The surface this antibody covers is a group of strands and adjoining loops, where acidic side chains lie among hydrophobic ones. It belongs to the FKBP-type PPIase domain of trigger factor from Leifsonia xyli subsp. xyli. All structures and binding outcomes here are computed predictions, not assay results.

Target sequence: GDFAQIDLVAEIGGEEVDTAANISYEIGSGELIEGIDEALDTLTAGETTTFEAPLMGGDHEGENAQITVTLNAVKERELP

Starting antibody Fv: VH: QVQLVQSGAEVKKPGASVKVSCKASGYTSTLPEVHWVRQAPGQGLEWMGRIVKDPSDTKYAPRLQDRVTMTRDTSTSTVYMELSSLRSEDTAVYYCARPSYFTQENYWGQGTTVTVSS VL: DVVMTQSPLSLPVTLGQPASISCKSSQSLLKSNGNNSLHWFQQRPGQSPRRLIYKGSNRESGVPDRFSGSGSGTDFTLKISRVEAEDVGVYYCMQDLQYPPTFGQGTRLEIK

Predicted structure:
């Protein structure tokens, strides 16, 4: 249930194919690229890691990319 | 959530051109792949074309290829669709849309109404 | 161009009842990897289209599970198990296996 505030970069063959910044992602939701939850498990705020995953849509769908994720913050779910 | 924001409505005369912009809102993106789709009043959807990072790979619907141009301004991360030699049948709402590379989501702009009238 | 034919074009439905929309393509949409390049879109009155179902049967994030897609090759179906008031709108199938991508004519769903 916690939310990660993250930046993502995707590269194929060393060339950047997409970036996204200021994404809020619910950890464990399965709504983002394969491998993201495992990668975030290795990080604390301010840290960056790289993993490989197939891109999920568009012209590059199914192509393996190097994904760089930066964890900017973790926000806890507000409880009732 | 990622949104796309398009430029405002336009009224044009036959024979003129229109240029519609599309930009990411709510996050930073270079918009590496953008599709354009239009919808005439009371009609269905028509795919117009798509621009990707490499402009040589841009594809246009065959019916429109002589009149449509899609470009990118990398300094502003904005994609444009320009339709020339406008006719009354080009009156439509024009949408930009993009796939996400990081999710299975497909994002759409709010639409831009272009009216072509004498 | 690949022709996408929807039926019915008009679909009045009683609230709480199921709805079913057919989409047929003039050629197979089945890719060599086993996925169908067939997608379903919803357009509510006055709004932009949104994708509901991708690759024949996969629900987009945030789409209620009362929506389901089935079929393969040339014959595809979108089903709504229990129609709700917010489901009013026009539904389009679309193929992107062959250029240019093409849409069906649309099916207008209304509450009767």

H: and L: mark the heavy and light chains, each numbered sequentially; target residues have no prefix. Initially, H:Tyr101 and H:Phe102 of CDR-H3 lie against the target, while H:Arg98, H:Arg50 and L:Lys55 pair with Asp18, Asp59 and Glu61. Each variant is built on, and compared with, the best design so far, called the baseline.

## Heavy 28, 32 and 50

What do H:T28V, H:P32L and H:R50K do together? Their predicted effect is strongly negative. In the baseline, H:Pro32 rests on Asp18 and H:Arg50 pairs with Asp59. The variant cannot be placed reliably, so contacts offer no explanation.

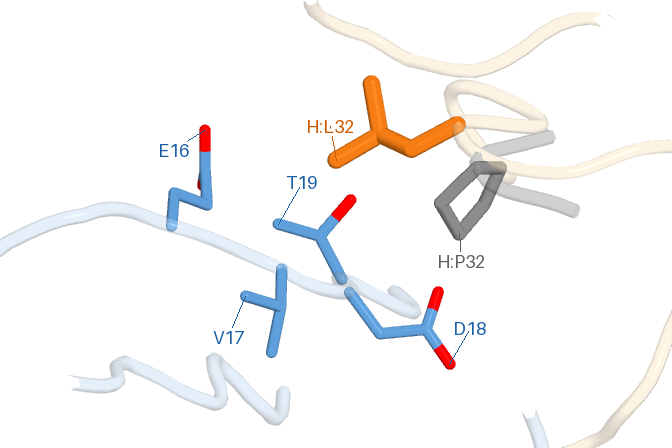
H:P32L near Val17 and Asp18, with the old side chain gray, the new one orange and target residues blue. In every panel, a dashed line is a polar contact in that particular model; some don't hold up in repeat predictions, and the text doesn't count them.

## Heavy 32, 53 and 100

What about H:P32A, H:K53N and H:S100T? The predicted effect is strongly negative. The Asp18 packing of H:Pro32 and the hydrogen bond from H:Lys53 to the Glu16 backbone are at stake, but no dependable structure shows their fate.

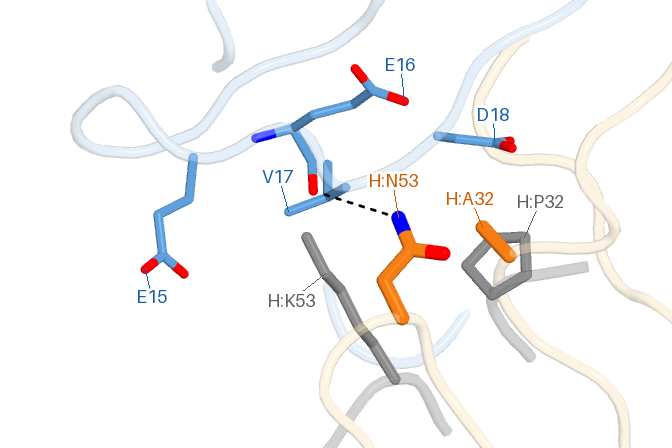
H:P32A and H:K53N beside Glu15 through Asp18.

## Heavy 32, 101 and 103

How do H:P32R, H:Y101F and H:T103Y fare? They have a strongly negative predicted effect. The original residues touch Asp18, the loop around Gly57, and Leu32; where their replacements sit is uncertain.

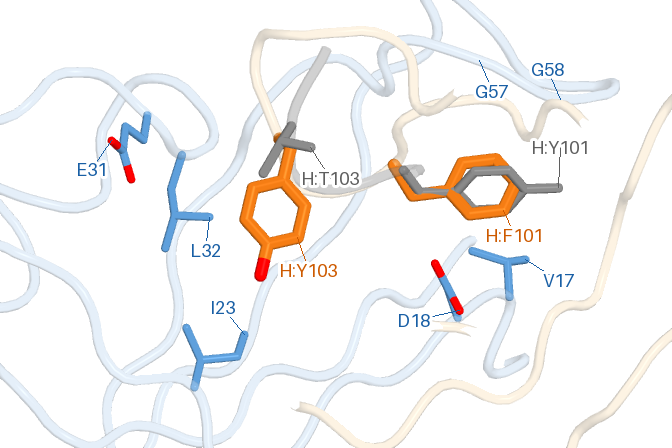
H:Y101F and H:T103Y with Asp18, Leu32 and Gly57.

## Heavy 32, 58 and 103

What follows from H:P32Y, H:T58V and H:T103S? The predicted effect is positive, and this variant becomes the baseline. Where proline met only Asp18, H:Tyr32 in CDR-H1 lies along Glu16, Val17 and Asp18 and hydrogen-bonds to Glu16. H:Ser103 loosens the Leu32 contact, and H:Val58 makes no lasting contact. The tyrosine's reach is a plausible cause, though it is not tested alone.

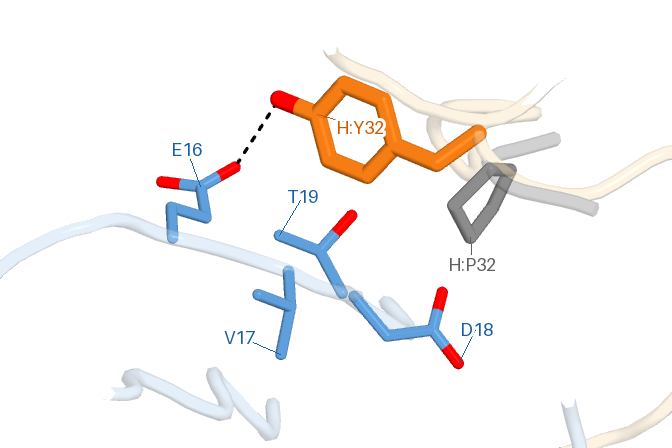
H:P32Y alongside Glu16, Val17 and Asp18.

## Heavy 52 and 102

How does the interface take H:V52T with H:F102L? The effect is predicted to be strongly negative. H:Leu102 keeps the backbone hydrogen bond with Ile33 but loses the ring's contacts with Val9, Ala10 and Ala20. Heavy position 52 only grazes Asp59 either way, so leucine may fit this patch poorly.

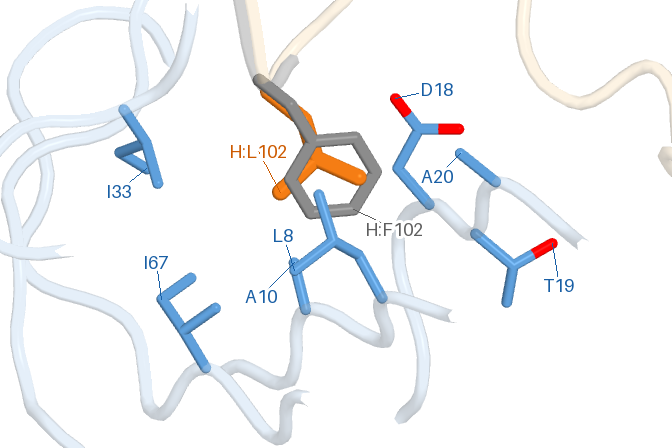
H:F102L among Leu8, Ala10, Ala20 and Ile33.

## Heavy 101 and light 99

What happens with H:Y101M and L:Y99R? The predicted effect is negative. Methionine preserves the backbone hydrogen bonds but gives up Val17, Gly57, Gly58 and His60. L:Arg99 turns a hydrogen bond to Asp59 into a salt bridge, apparently without compensating.

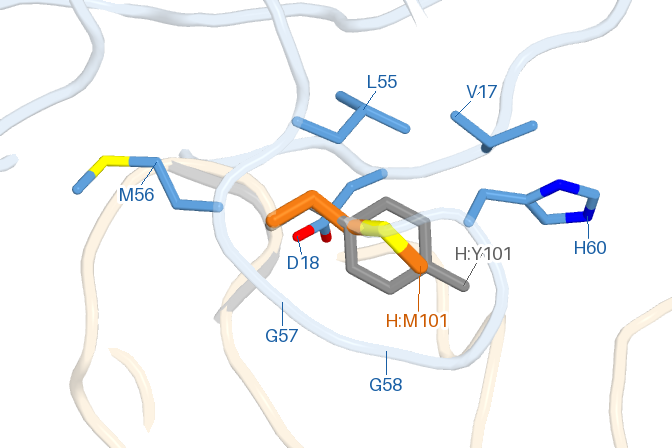
H:Y101M with Val17, Leu55 and His60.

## Heavy 57 and 101

And H:D57N with H:Y101W? Here the predicted effect is strongly negative. Asparagine removes a negative charge near Asp59, while tryptophan enlarges a closely surrounded ring. Crowding is conceivable, but there is no trustworthy structure to check.

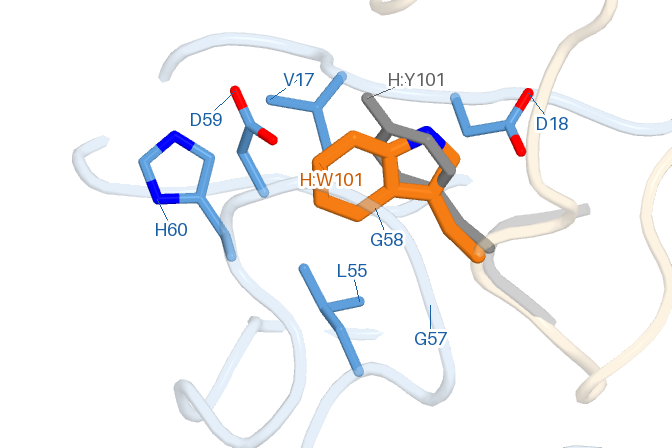
H:Y101W near Asp18, Leu55 and Gly57.

## Heavy 32, 53 and 100 revisited

Where do H:Y32F, H:K53L and H:S100T lead? To a strongly negative predicted effect. Two hydrogen bonds to Glu16 vanish, H:Phe32 retains only Val17, and H:Asp54 ends up near the like-charged Glu15. H:Thr100 changes little, suggesting that the polar losses matter more.

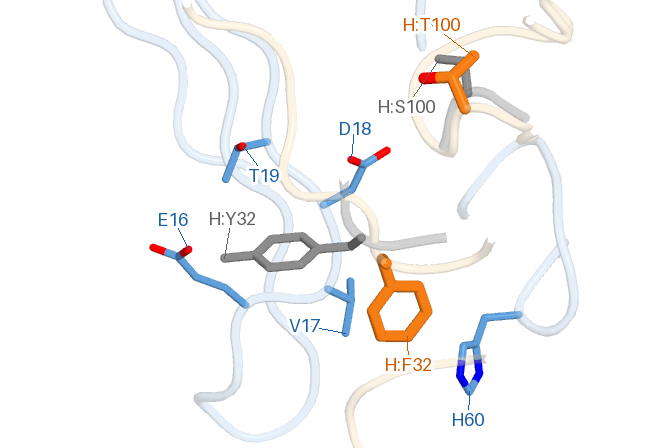
H:Y32F and H:S100T with Glu16, Val17 and Asp18.

## Heavy 31, 32 and 103

What would you expect of H:L31P, H:Y32F and H:S103T? Their predicted effect is negative. H:Thr103 regains Leu32 and H:Pro31 makes no lasting contact, but H:Phe32 again loses Glu16 and Asp18. This hints that the tyrosine hydroxyl is useful against the acidic strand.

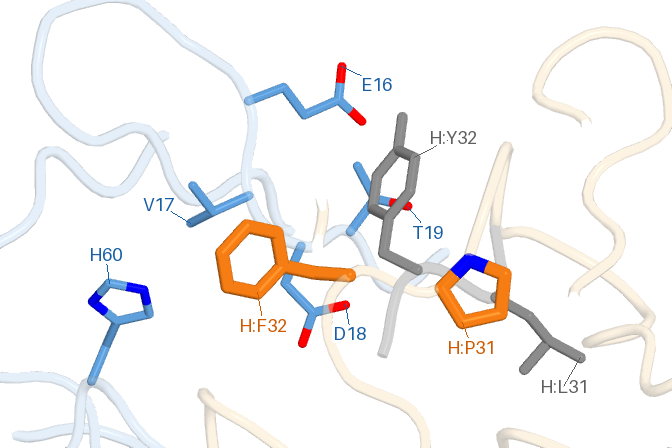
H:Y32F and H:L31P near Glu16 through Thr19.

## Heavy 27, 50 and 102

How do H:Y27M, H:R50K and H:F102T compare? The predicted effect is roughly neutral. H:Met27 still touches Ala21, and H:Lys50 still pairs with Asp59. H:Thr102 keeps the Ile33 backbone bond but sheds the ring's broad packing, and H:Tyr32 loses Glu16 and Asp18. A new bond from H:Thr28 to the Thr19 backbone may compensate, but the contacts do not fully explain this tolerance. The baseline stays.

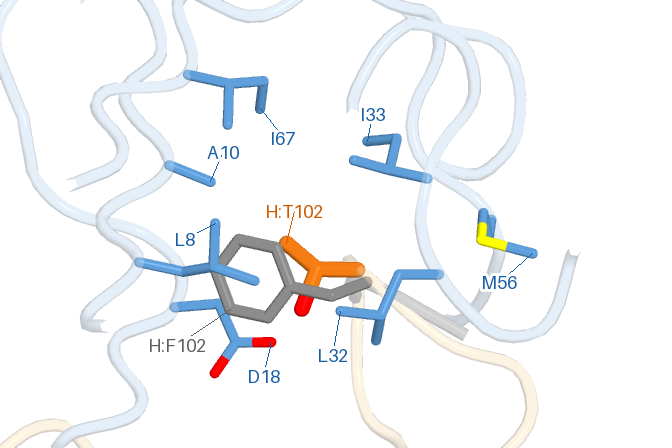
H:F102T with Leu8, Ile33 and Ile67.

## Heavy 104 and light 60

What comes of H:Q104P and L:E60M? A positive predicted effect, so both carry forward. H:Pro104 stays against Met56 without glutamine's hydrogen bond, and light position 60 has no stable contact before or after. The contacts give no clear reason; proline may stiffen CDR-H3, or removing a negative charge may suit this acidic target.

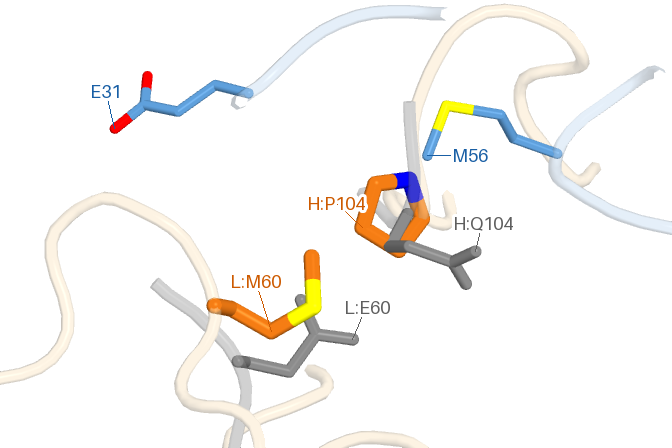
H:Q104P and L:E60M with Glu31 and Met56.

## Heavy 27 and 32

Do H:Y27W and H:Y32N shift the balance? The predicted effect is about neutral, and neither is kept. H:Trp27 merely brushes Ala21, where tyrosine lay on Ala20 and Ala21. H:Asn32 replaces packing on Val17 with a hydrogen bond to its backbone, so a smaller polar residue may serve here.

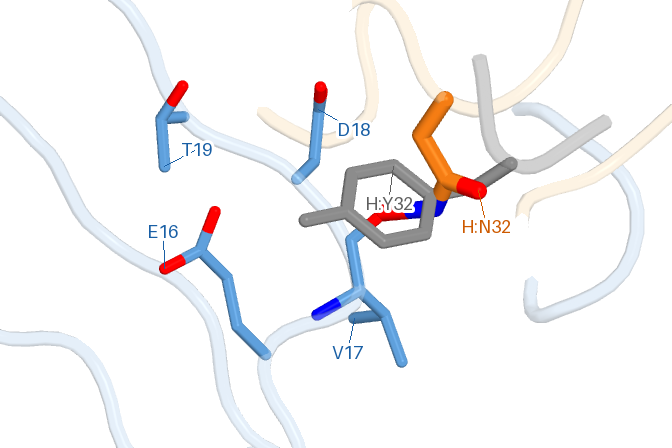
H:Y32N beside Glu16 and Val17.

## Heavy 98 and 101, light 99

What do H:R98I, H:Y101R and L:Y99Q bring? The predicted effect is negative. Isoleucine abandons the Asp18 salt bridge, and H:Arg101 does not replace it, while losing Val17, Gly57 and His60. L:Gln99 drops only a faint Asp59 contact. Positive charge seems to need the right placement.

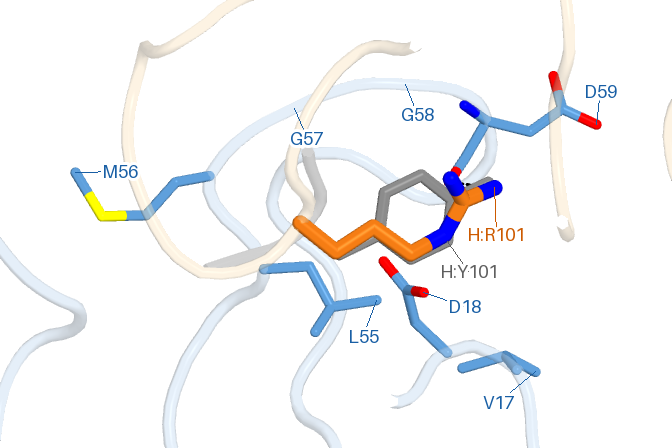
H:Y101R with Val17, Asp18 and Leu55.

## Heavy 29 and light 55

How about H:S29L with L:K55H? The predicted effect is positive, and both join the baseline. H:Leu29 settles on Ala20, where serine had no stable contact, and H:Thr28 gains a backbone bond with Ala21. In CDR-L2, L:His55 exchanges the Glu61 salt bridge for a hydrogen bond. A closer CDR-H1 fit could explain the gain, though neither mutation is isolated.

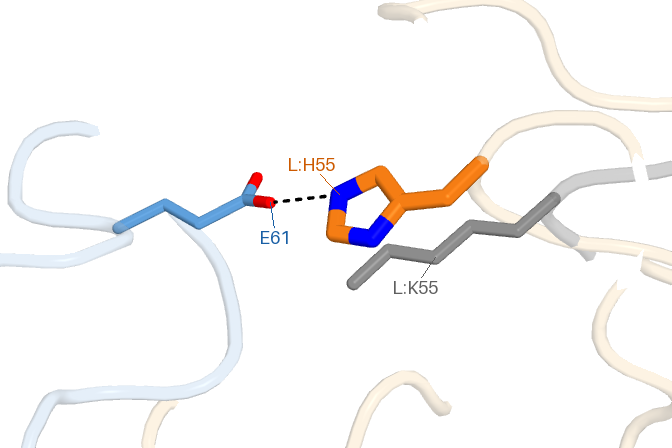
L:K55H next to Glu61.

## Heavy 100 and 102

What results from H:S100N and H:F102L? A strongly negative predicted effect. H:Asn100 remains in marginal contact, while H:Leu102 loses Val9, Ala10, Thr19, Ala20 and Ile67. Since threonine is tolerated at position 102 in another variant, leucine's shape may matter more than the missing ring.

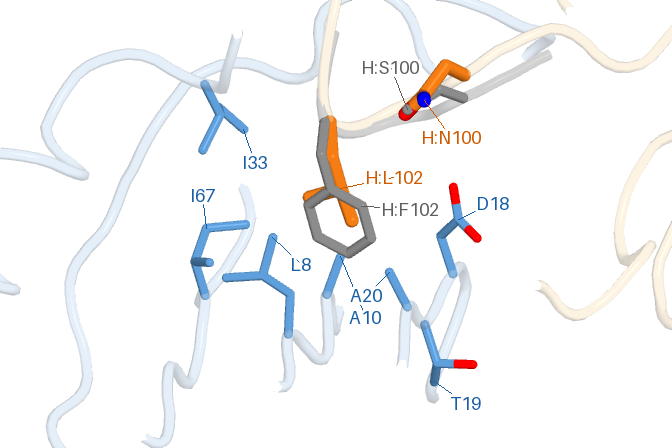
H:F102L and H:S100N with Leu8, Ala10 and Ile67.

## Heavy 98 and 101

What do H:R98L and H:Y101N change? The effect is predicted to be strongly negative. Leucine forfeits the Asp18 salt bridge and the bond to the Thr19 backbone. H:Asn101 hydrogen-bonds to Asp18 but no longer packs against Val17, Gly57, Gly58 or His60. Both losses probably contribute.

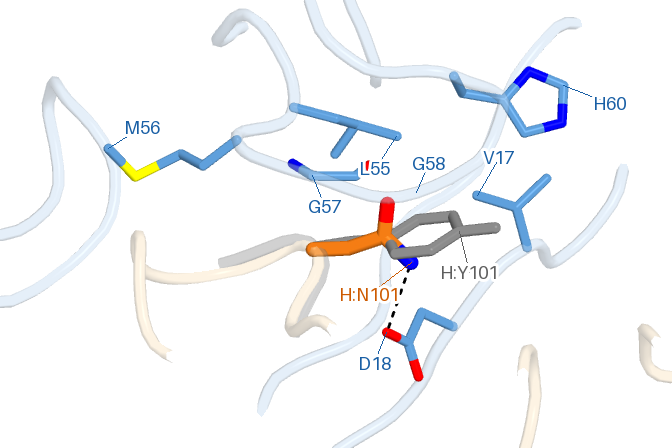
H:Y101N among Asp18, Leu55 and His60.

## What the target favors

The best design carries H:S29L, H:P32Y, H:T58V, H:T103S, H:Q104P, L:K55H and L:E60M. Their combined predicted effect is strongly positive relative to the start, and the interface is modelled with confidence.

Its sequence: VH: QVQLVQSGAEVKKPGASVKVSCKASGYTLTLYEVHWVRQAPGQGLEWMGRIVKDPSDVKYAPRLQDRVTMTRDTSTSTVYMELSSLRSEDTAVYYCARPSYFSPENYWGQGTTVTVSS VL: DVVMTQSPLSLPVTLGQPASISCKSSQSLLKSNGNNSLHWFQQRPGQSPRRLIYHGSNRMSGVPDRFSGSGSGTDFTLKISRVEAEDVGVYYCMQDLQYPPTFGQGTRLEIK

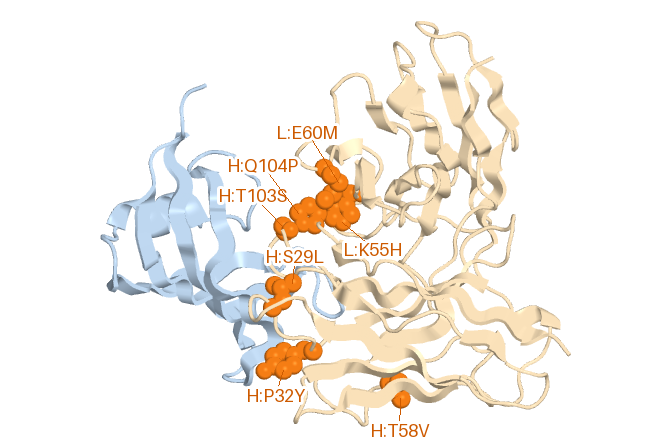
The whole complex, with the target pale blue, the binder pale orange and mutated side chains as orange spheres.

The predictions favor tyrosine at heavy 101, spanning the Asp18 strand and the Leu55 to His60 loop, with H:Arg98 facing Asp18 and a basic residue at heavy 50 facing Asp59. At heavy 102 they favor phenylalanine over leucine, although threonine is tolerated in one combination. Heavy 32 appears to suit a hydrogen-bonding side chain such as tyrosine or asparagine. H:Leu29 on Ala20, H:Pro104 on Met56 and L:His55 by Glu61 each belong to a favorable pair of mutations.

The predictions disfavor variants that replace H:Tyr101, make heavy 98 hydrophobic, or put phenylalanine at heavy 32. Because mutations always come in groups, each of these preferences remains an inference.